# Editing a minibinder against an archaeal pyridoxamine 5'-phosphate oxidase domain protein

The target was the pyridoxamine 5'-phosphate oxidase N-terminal domain-containing protein from unclassified Candidatus Bathyarchaeota.

Target sequence: MASRRGVESWFRPQQVVYLATAEGDQPRVRPVSLIRHGERFYVVTGARGGVNAGKLKQIRANPNVEYYLPLERDGSSGFIRAEGSAHVVDDQATRERLHGEVPWARDYFPSPDHTDYVLLEIVHVSYMFREPGTTEIVRVGA

Starting minibinder, 65 residues: SLRERMEKRMEELLPEVEELLKEGKIKESVELMQENPFAGIPKDVKTVEEAREAMEDNIDDFIEN

All structures here were modeled, and every effect on binding is a computed estimate that was not tested by experiment.

## Step 1: Asp61Glu and Phe62Tyr

Both edits fell in the binder's third helix. Asp61 had grazed target Arg30 and Pro31, while Phe62 had rested against target Thr45, Gly46, Tyr108 and Phe109, its backbone hydrogen-bonded to Lys55. The pair was expected to weaken binding greatly.

The variant could not be placed reliably on the target. An added hydroxyl may have suited the phenyl ring's site poorly, though the longer acid could also have contributed. The starting sequence remained the working design.

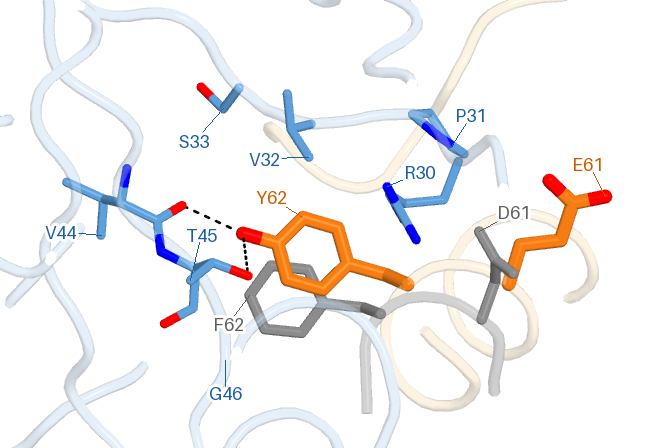
Phe62Tyr and Asp61Glu, with old side chains in gray, new ones in orange, and target residues including Arg30, Pro31, Thr45 and Gly46 in blue. In every panel, a dashed line is a polar contact in that particular model; the text follows the consensus of the predictions, so the two can differ.

## Step 2: Asn58Ser

Asn58, in the binder's third helix, had only brushed target Pro31. With Asn58Ser in place, the modeled binder appeared to outbind the working design.

Ser58 made no consistent contact with the target, and binder Phe62 moved off target Tyr108. The contacts did not explain the gain, although a smaller side chain may have let the helix settle differently. Ser58 was carried forward.

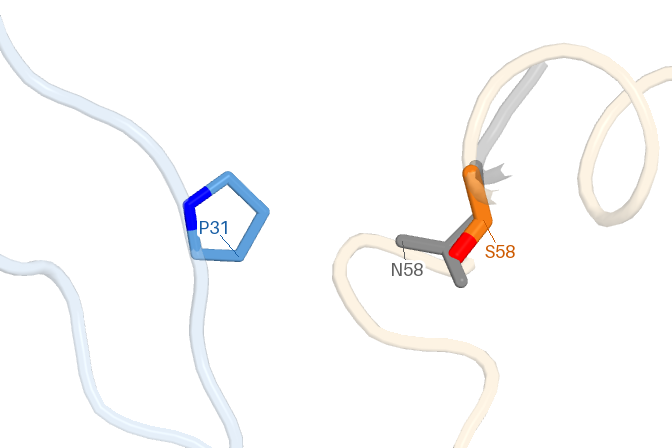
Asn58Ser beside target Pro31.

## Step 3: Glu35Gln and Asp61Thr

Binder Glu35, in the second helix, had lightly touched target Gln14 and Trp104, and binder Asp61 had skimmed target Arg30, Pro31 and Lys55. In this variant, the predicted interaction with the target was strengthened.

Gln35 formed hydrogen bonds with target Gln14, and Thr61 settled against target Arg30, while binder Arg5 lost its salt bridge to target Asp116. Neutral side chains cost less to strip of water than carboxylates, which may have allowed a closer fit at either site. Both edits were kept.

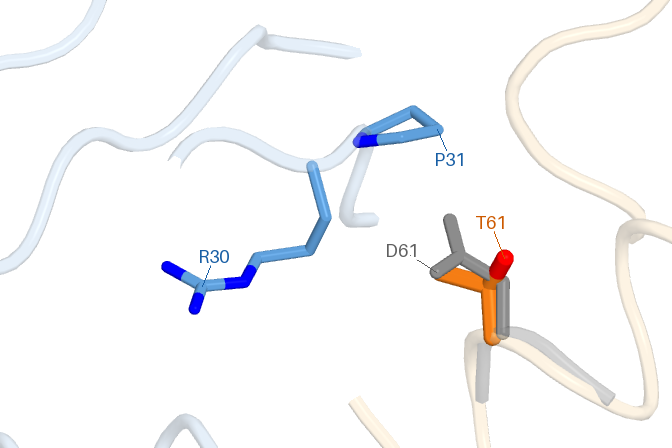
Asp61Thr with target Arg30 and Pro31.

## Step 4: Arg9Gln and Phe62Lys

Arg9, in the binder's first helix, had leaned on target Tyr108. Binder Phe62 had sat among target Thr45, Gly46, Trp104 and Phe109, with a backbone hydrogen bond to Lys55. These edits were expected to weaken binding severely.

No dependable bound arrangement emerged. Putting a charged lysine among aromatic rings was a plausible cause, but its effect could not be separated from that of Arg9Gln. Neither edit was kept.

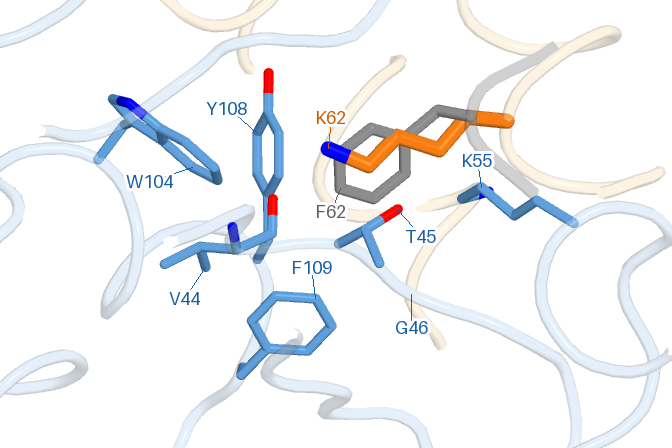
Phe62Lys, laid onto the earlier design's pose, among target Thr45, Gly46, Lys55, Trp104, Tyr108 and Phe109.

## Step 5: Pro37Gly and Asn65Gln

Pro37, in the loop after the binder's second helix, had lain against target Trp104 and Tyr108. The binder's last residue, Asn65, had hydrogen-bonded through its backbone to target Arg30 and Lys55. With both edits in place, the binder was predicted to outbind the working design.

Gly37 only grazed target Gln14, Ser33 and Trp104, and Gln65 retained the backbone bonds. Binder Arg9 gained a salt bridge to target Asp107, while binder Gln35 lost its backbone bond to target Gln14. A more flexible loop may have helped the helices seat, though neither edit was isolated. Both joined the working design.

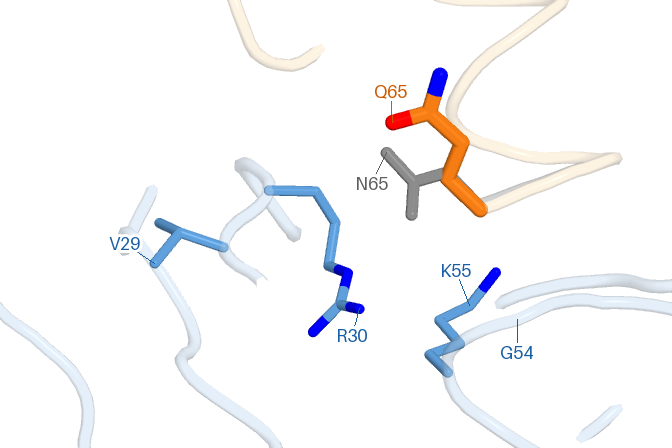
Asn65Gln with target Val29, Arg30, Gly54 and Lys55.

## Step 6: Thr61Glu and Glu64Lys

In the binder's third helix, Thr61 had rested on target Arg30, and Glu64 had made a salt bridge with target Arg48 and a backbone hydrogen bond with Gly54. In this variant, the computed interaction was weakened.

Glu61 contacted target Arg30 and Pro31, and binder Arg5 regained its bridge to target Asp116. Lys64 kept the backbone bond but lost the pairing with Arg48. Reversing the charge near that arginine probably hurt, though Glu61 may have shared the blame. Both edits were dropped.

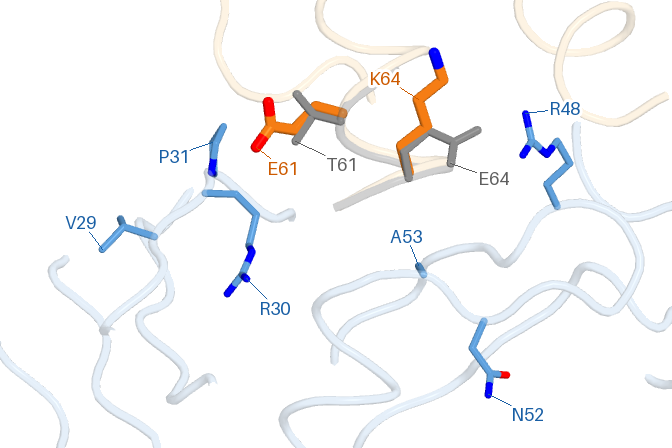
Glu64Lys and Thr61Glu near target Arg30, Pro31, Arg48 and Asn52.

## Step 7: Gln35Glu and Asn36Asp

At the end of the binder's second helix, Gln35 had brushed target Gln14 and Trp104, and the Asn36 backbone had hydrogen-bonded to target Tyr108. The pair was expected to leave binding about as it was.

Both acids reproduced those contacts, although binder Arg9 lost its bridge to target Asp107. Glancing contacts and backbone bonds probably depended little on the choice of amide or acid. The working design stayed unchanged.

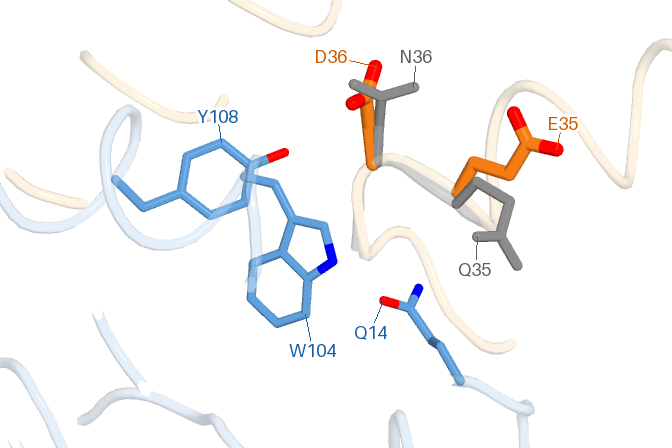
Asn36Asp and Gln35Glu with target Gln14, Trp104 and Tyr108.

## Step 8: Arg5His and Ile63Leu

Arg5, in the binder's first helix, had lain along target Tyr108 and Pro110 and hydrogen-bonded to the Tyr108 backbone. Ile63, in its third helix, had skimmed target Gly46, Ala47, Arg48, Asn52 and Ala53. With these edits in place, the modeled binder appeared to underperform the working design.

His5 kept the packing without the hydrogen bond, and Leu63 brushed only Asn52 and Ala53. Either the rigid imidazole or leucine's different branching may have fitted less well, so the missing bond was not necessarily the cause. Neither edit was retained.

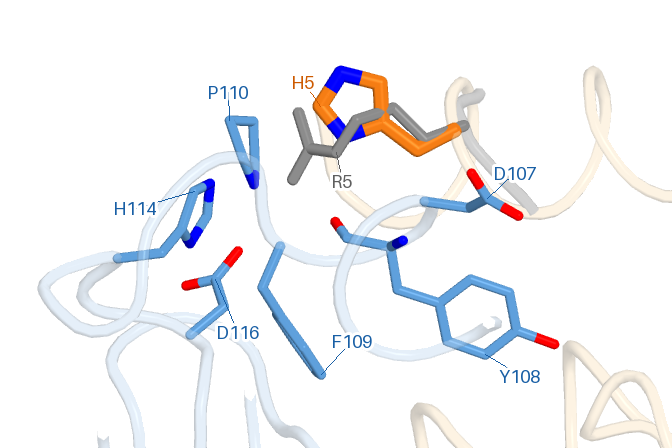
Arg5His near target Asp107, Tyr108, Pro110 and Asp116.

## Step 9: Leu2Met and Met6Glu

On the binder's first helix, Leu2 had nestled against target Gly46, Tyr108, Phe109 and Asp116, and Met6 against Tyr108. In this variant, the predicted interaction was greatly weakened.

The modeled complex was too uncertain for its contacts to be read. Glu6 would have brought a charge to a spot where a nonpolar chain had covered a tyrosine, a likely penalty, though Leu2Met came with it. Both edits were discarded.

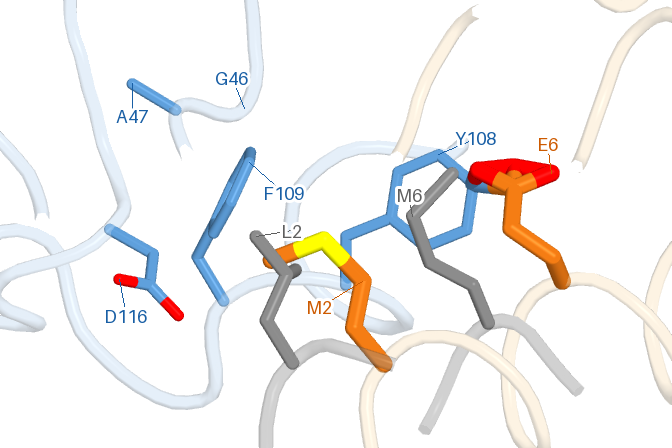
Leu2Met and Met6Glu with target Gly46, Tyr108, Phe109 and Asp116.

## Step 10: Ala39Glu and Gln65Ser

Binder loop residue Ala39 had sat against target Val16, Pro31 and Val32, and the backbone of binder Gln65 had bonded to target Arg30 and Lys55. With both edits in place, the binder was predicted to roughly match the working design.

Glu39 kept the packing and added hydrogen bonds to target Ser33. Ser65 kept its backbone bonds, added one to target Gly54 and leaned on Arg30. Binder Arg5, Phe62 and Ile63 gained contacts with target Asp116, Tyr108 and Arg48, respectively. The cost of partly burying an acid may have offset these additions. Neither edit was adopted.

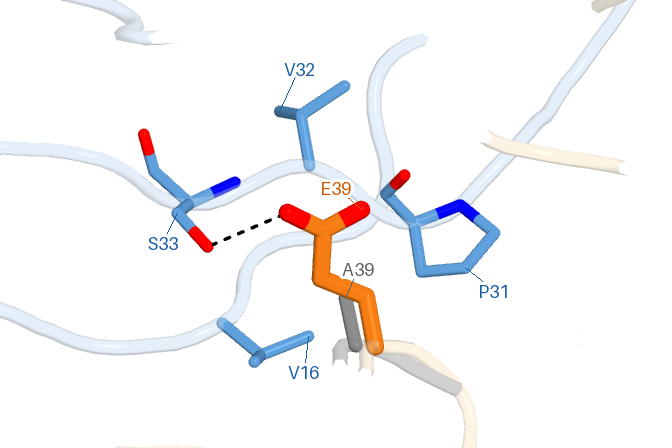
Ala39Glu with target Val16, Pro31, Val32 and Ser33.

## Step 11: Leu2Ile and Ile63Arg

Binder Leu2 had fitted against target Gly46, Tyr108, Phe109 and Asp116, while binder Ile63 had loosely bordered the target loop carrying Arg48. These edits were expected to weaken binding sharply.

The variant found no trustworthy placement. Isoleucine's branch near the backbone may have fitted poorly at position 2, or Arg63 may have been repelled by target Arg48. The working design was left as it stood.

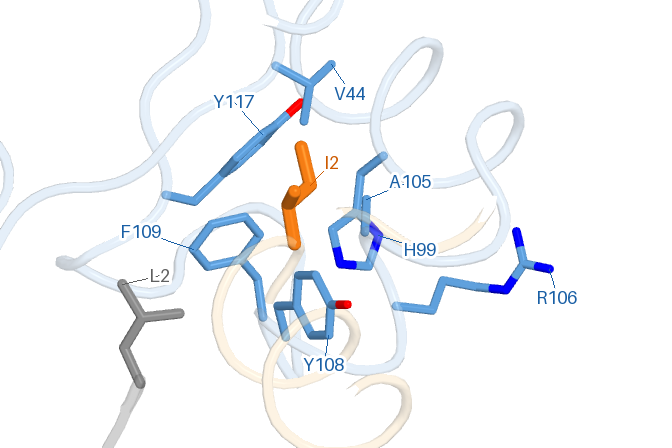
Leu2Ile, laid onto the earlier design's pose, near target Val44, Ala105, Tyr108 and Phe109.

## Step 12: Met6Tyr

Binder Met6 had rested its flexible side chain on target Tyr108. In the Met6Tyr variant, the computed interaction was greatly weakened.

Tyr6 still contacted Tyr108, and binder Arg5 regained its bridge to target Asp116, but binder Phe62 lost contact with target Trp104. The bulky ring may have shifted the binder enough to disturb packing elsewhere. Together with step 9, this suggested a preference for a slender, nonpolar chain. Met6 was retained.

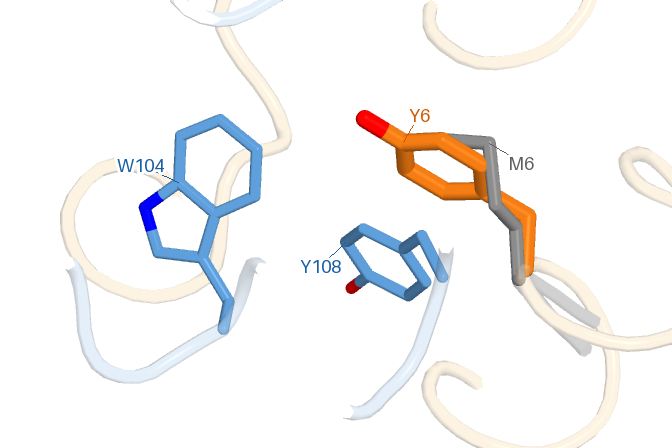
Met6Tyr beside target Trp104 and Tyr108.

## Step 13: Arg5Leu

Binder Arg5 had contacted target Tyr108 and Pro110 and donated a hydrogen bond to the Tyr108 backbone. With Arg5Leu in place, the modeled binder appeared to match the working design.

Leu5 preserved the packing and gave up the bond, suggesting that an aliphatic surface was sufficient here. The loss in step 8 therefore more likely came from histidine itself or from Ile63Leu. Arg5 stayed in the working design.

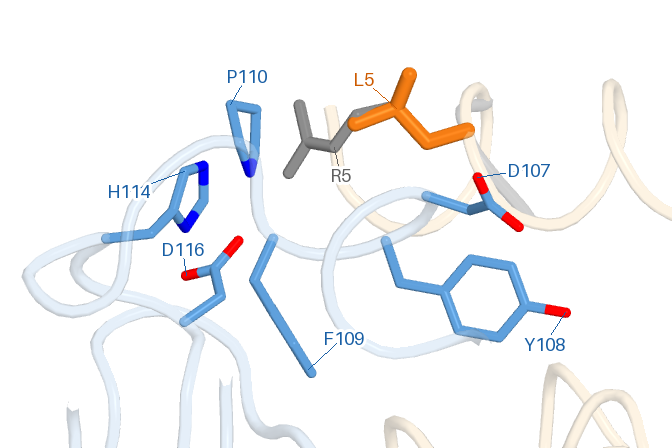
Arg5Leu near target Asp107, Tyr108, Pro110 and Asp116.

## Step 14: Leu2Met and Arg9Lys

Binder Leu2 had contacted target Gly46, Tyr108, Phe109 and Asp116, and binder Arg9 had paired with target Asp107 while lying on Tyr108. In this variant, the predicted interaction was preserved.

Met2 exchanged Tyr108 for target Ala47, Lys9 maintained the salt bridge and packing, and both Lys9 and binder Arg5 pressed against Asp107. Conserving nonpolar character at one site and positive charge at the other apparently sufficed, which made Met6Glu the likelier culprit in step 9. Neither edit was carried forward.

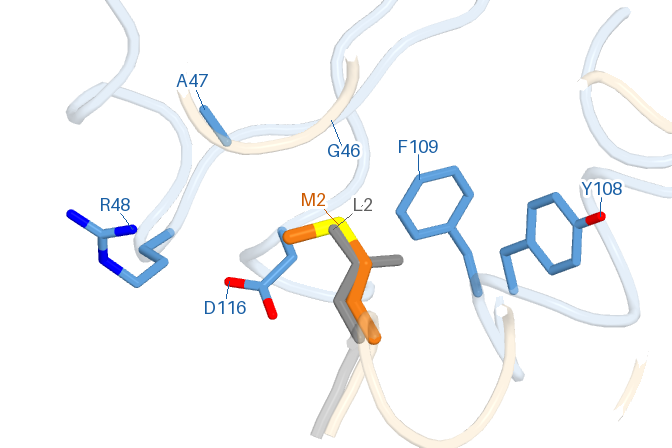
Leu2Met with target Gly46, Ala47, Tyr108, Phe109 and Asp116.

## Step 15: Gln34Asp and Glu64Lys

Gln34, in the binder's second helix, had rested on target Val16, its backbone bonded to target Gln14. Binder Glu64 had held target Arg48 and Gly54. The pair was expected to weaken binding greatly.

Asp34 kept its position's contacts, but Lys64 lost both the salt bridge and the backbone bond, merely grazing target Ala53 and Gly54. New contacts from binder Arg5, Gln35 and Thr61 did not compensate. As in step 6, charge reversal was a likely cause, and an acid beside Val16 may have added to the cost. Both edits were dropped.

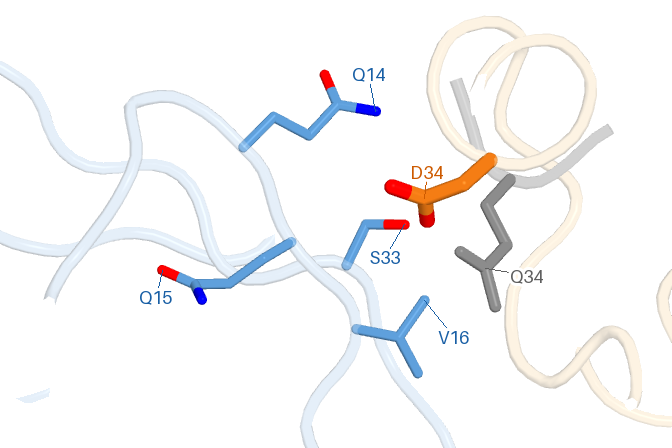
Gln34Asp with target Gln14, Gln15, Val16 and Ser33.

## Step 16: Arg5Glu and Ile63Leu

Binder Arg5 had spanned target Tyr108 and Pro110, and binder Ile63 had lightly touched the target loop around Arg48. With these edits in place, the binder was predicted to underperform the working design.

Glu5 retained only the packing against Tyr108, Leu63 kept the faint loop contacts, and binder Leu2 slipped off target Gly46. An acid may have been unwelcome near target Asp107 and Asp116. However, Ile63Leu had also been present in step 8 and could have explained both losses. Neither edit was kept.

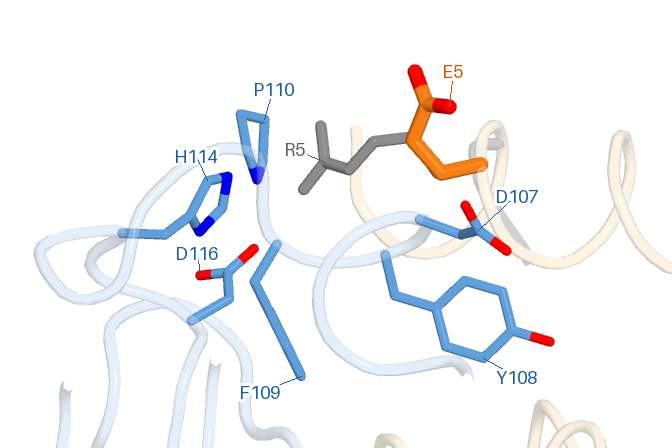
Arg5Glu near target Asp107, Tyr108, Pro110 and Asp116.

## Step 17: Phe62Met and Gln65Leu

Binder Phe62 had reached target Thr45, Gly46, Trp104 and Phe109, with a backbone bond to Lys55. The backbone of binder Gln65 had bonded to target Arg30 and Lys55. In this variant, the modeled interaction was weakened.

Met62 contacted only Thr45 and Gly46, and Leu65 lay against Arg30 and Lys55 without hydrogen bonds. Losing the aromatic contacts, the backbone bonds or both probably outweighed the restored bridge from binder Arg5 to target Asp116. Both edits were discarded.

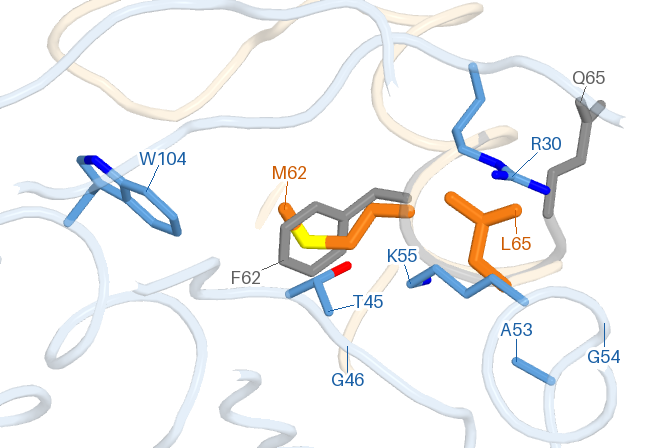
Phe62Met and Gln65Leu with target Arg30, Thr45, Gly46, Lys55 and Trp104.

## The final design and what the target favored

The best design was the one from step 5, carrying Glu35Gln, Pro37Gly, Asn58Ser, Asp61Thr and Asn65Gln. It was predicted to bind far better than the start, with a confidently modeled interface.

Final sequence: SLRERMEKRMEELLPEVEELLKEGKIKESVELMQQNGFAGIPKDVKTVEEAREAMEDSIDTFIEQ

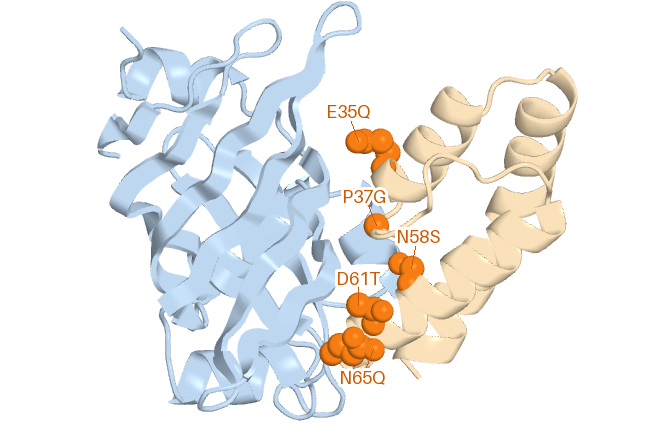
The whole final complex, with the target pale blue, the binder pale orange and side chains that differ from the start as orange spheres.

The predictions favored a first helix that covered the target surface around Tyr108 with aliphatic chains: leucine or methionine at binder position 2, arginine or leucine at 5, and methionine at 6. Arginine or lysine at 9 complemented target Asp107. In the third helix, they favored phenylalanine at 62 against target Trp104 and Phe109, glutamate at 64 facing target Arg48, and small neutral residues at 58 and probably 61. Binder Gln34 and Ala39 covered target Val16, while positions 36 and 65 bonded through their backbones and tolerated the polar replacements tried. Glycine at 37 was part of a favorable pair.

The clearest thing to avoid was tyrosine at 6. Paired edits also argued, less certainly, against glutamate at 5, 6 or 61, isoleucine at 2, histidine at 5, aspartate at 34, lysine at 64, leucine at 65, and replacing Phe62 or Ile63. Extra hydrogen bonds did not by themselves improve predicted binding. The favored designs kept the main nonpolar and charged anchors and changed the residues around them.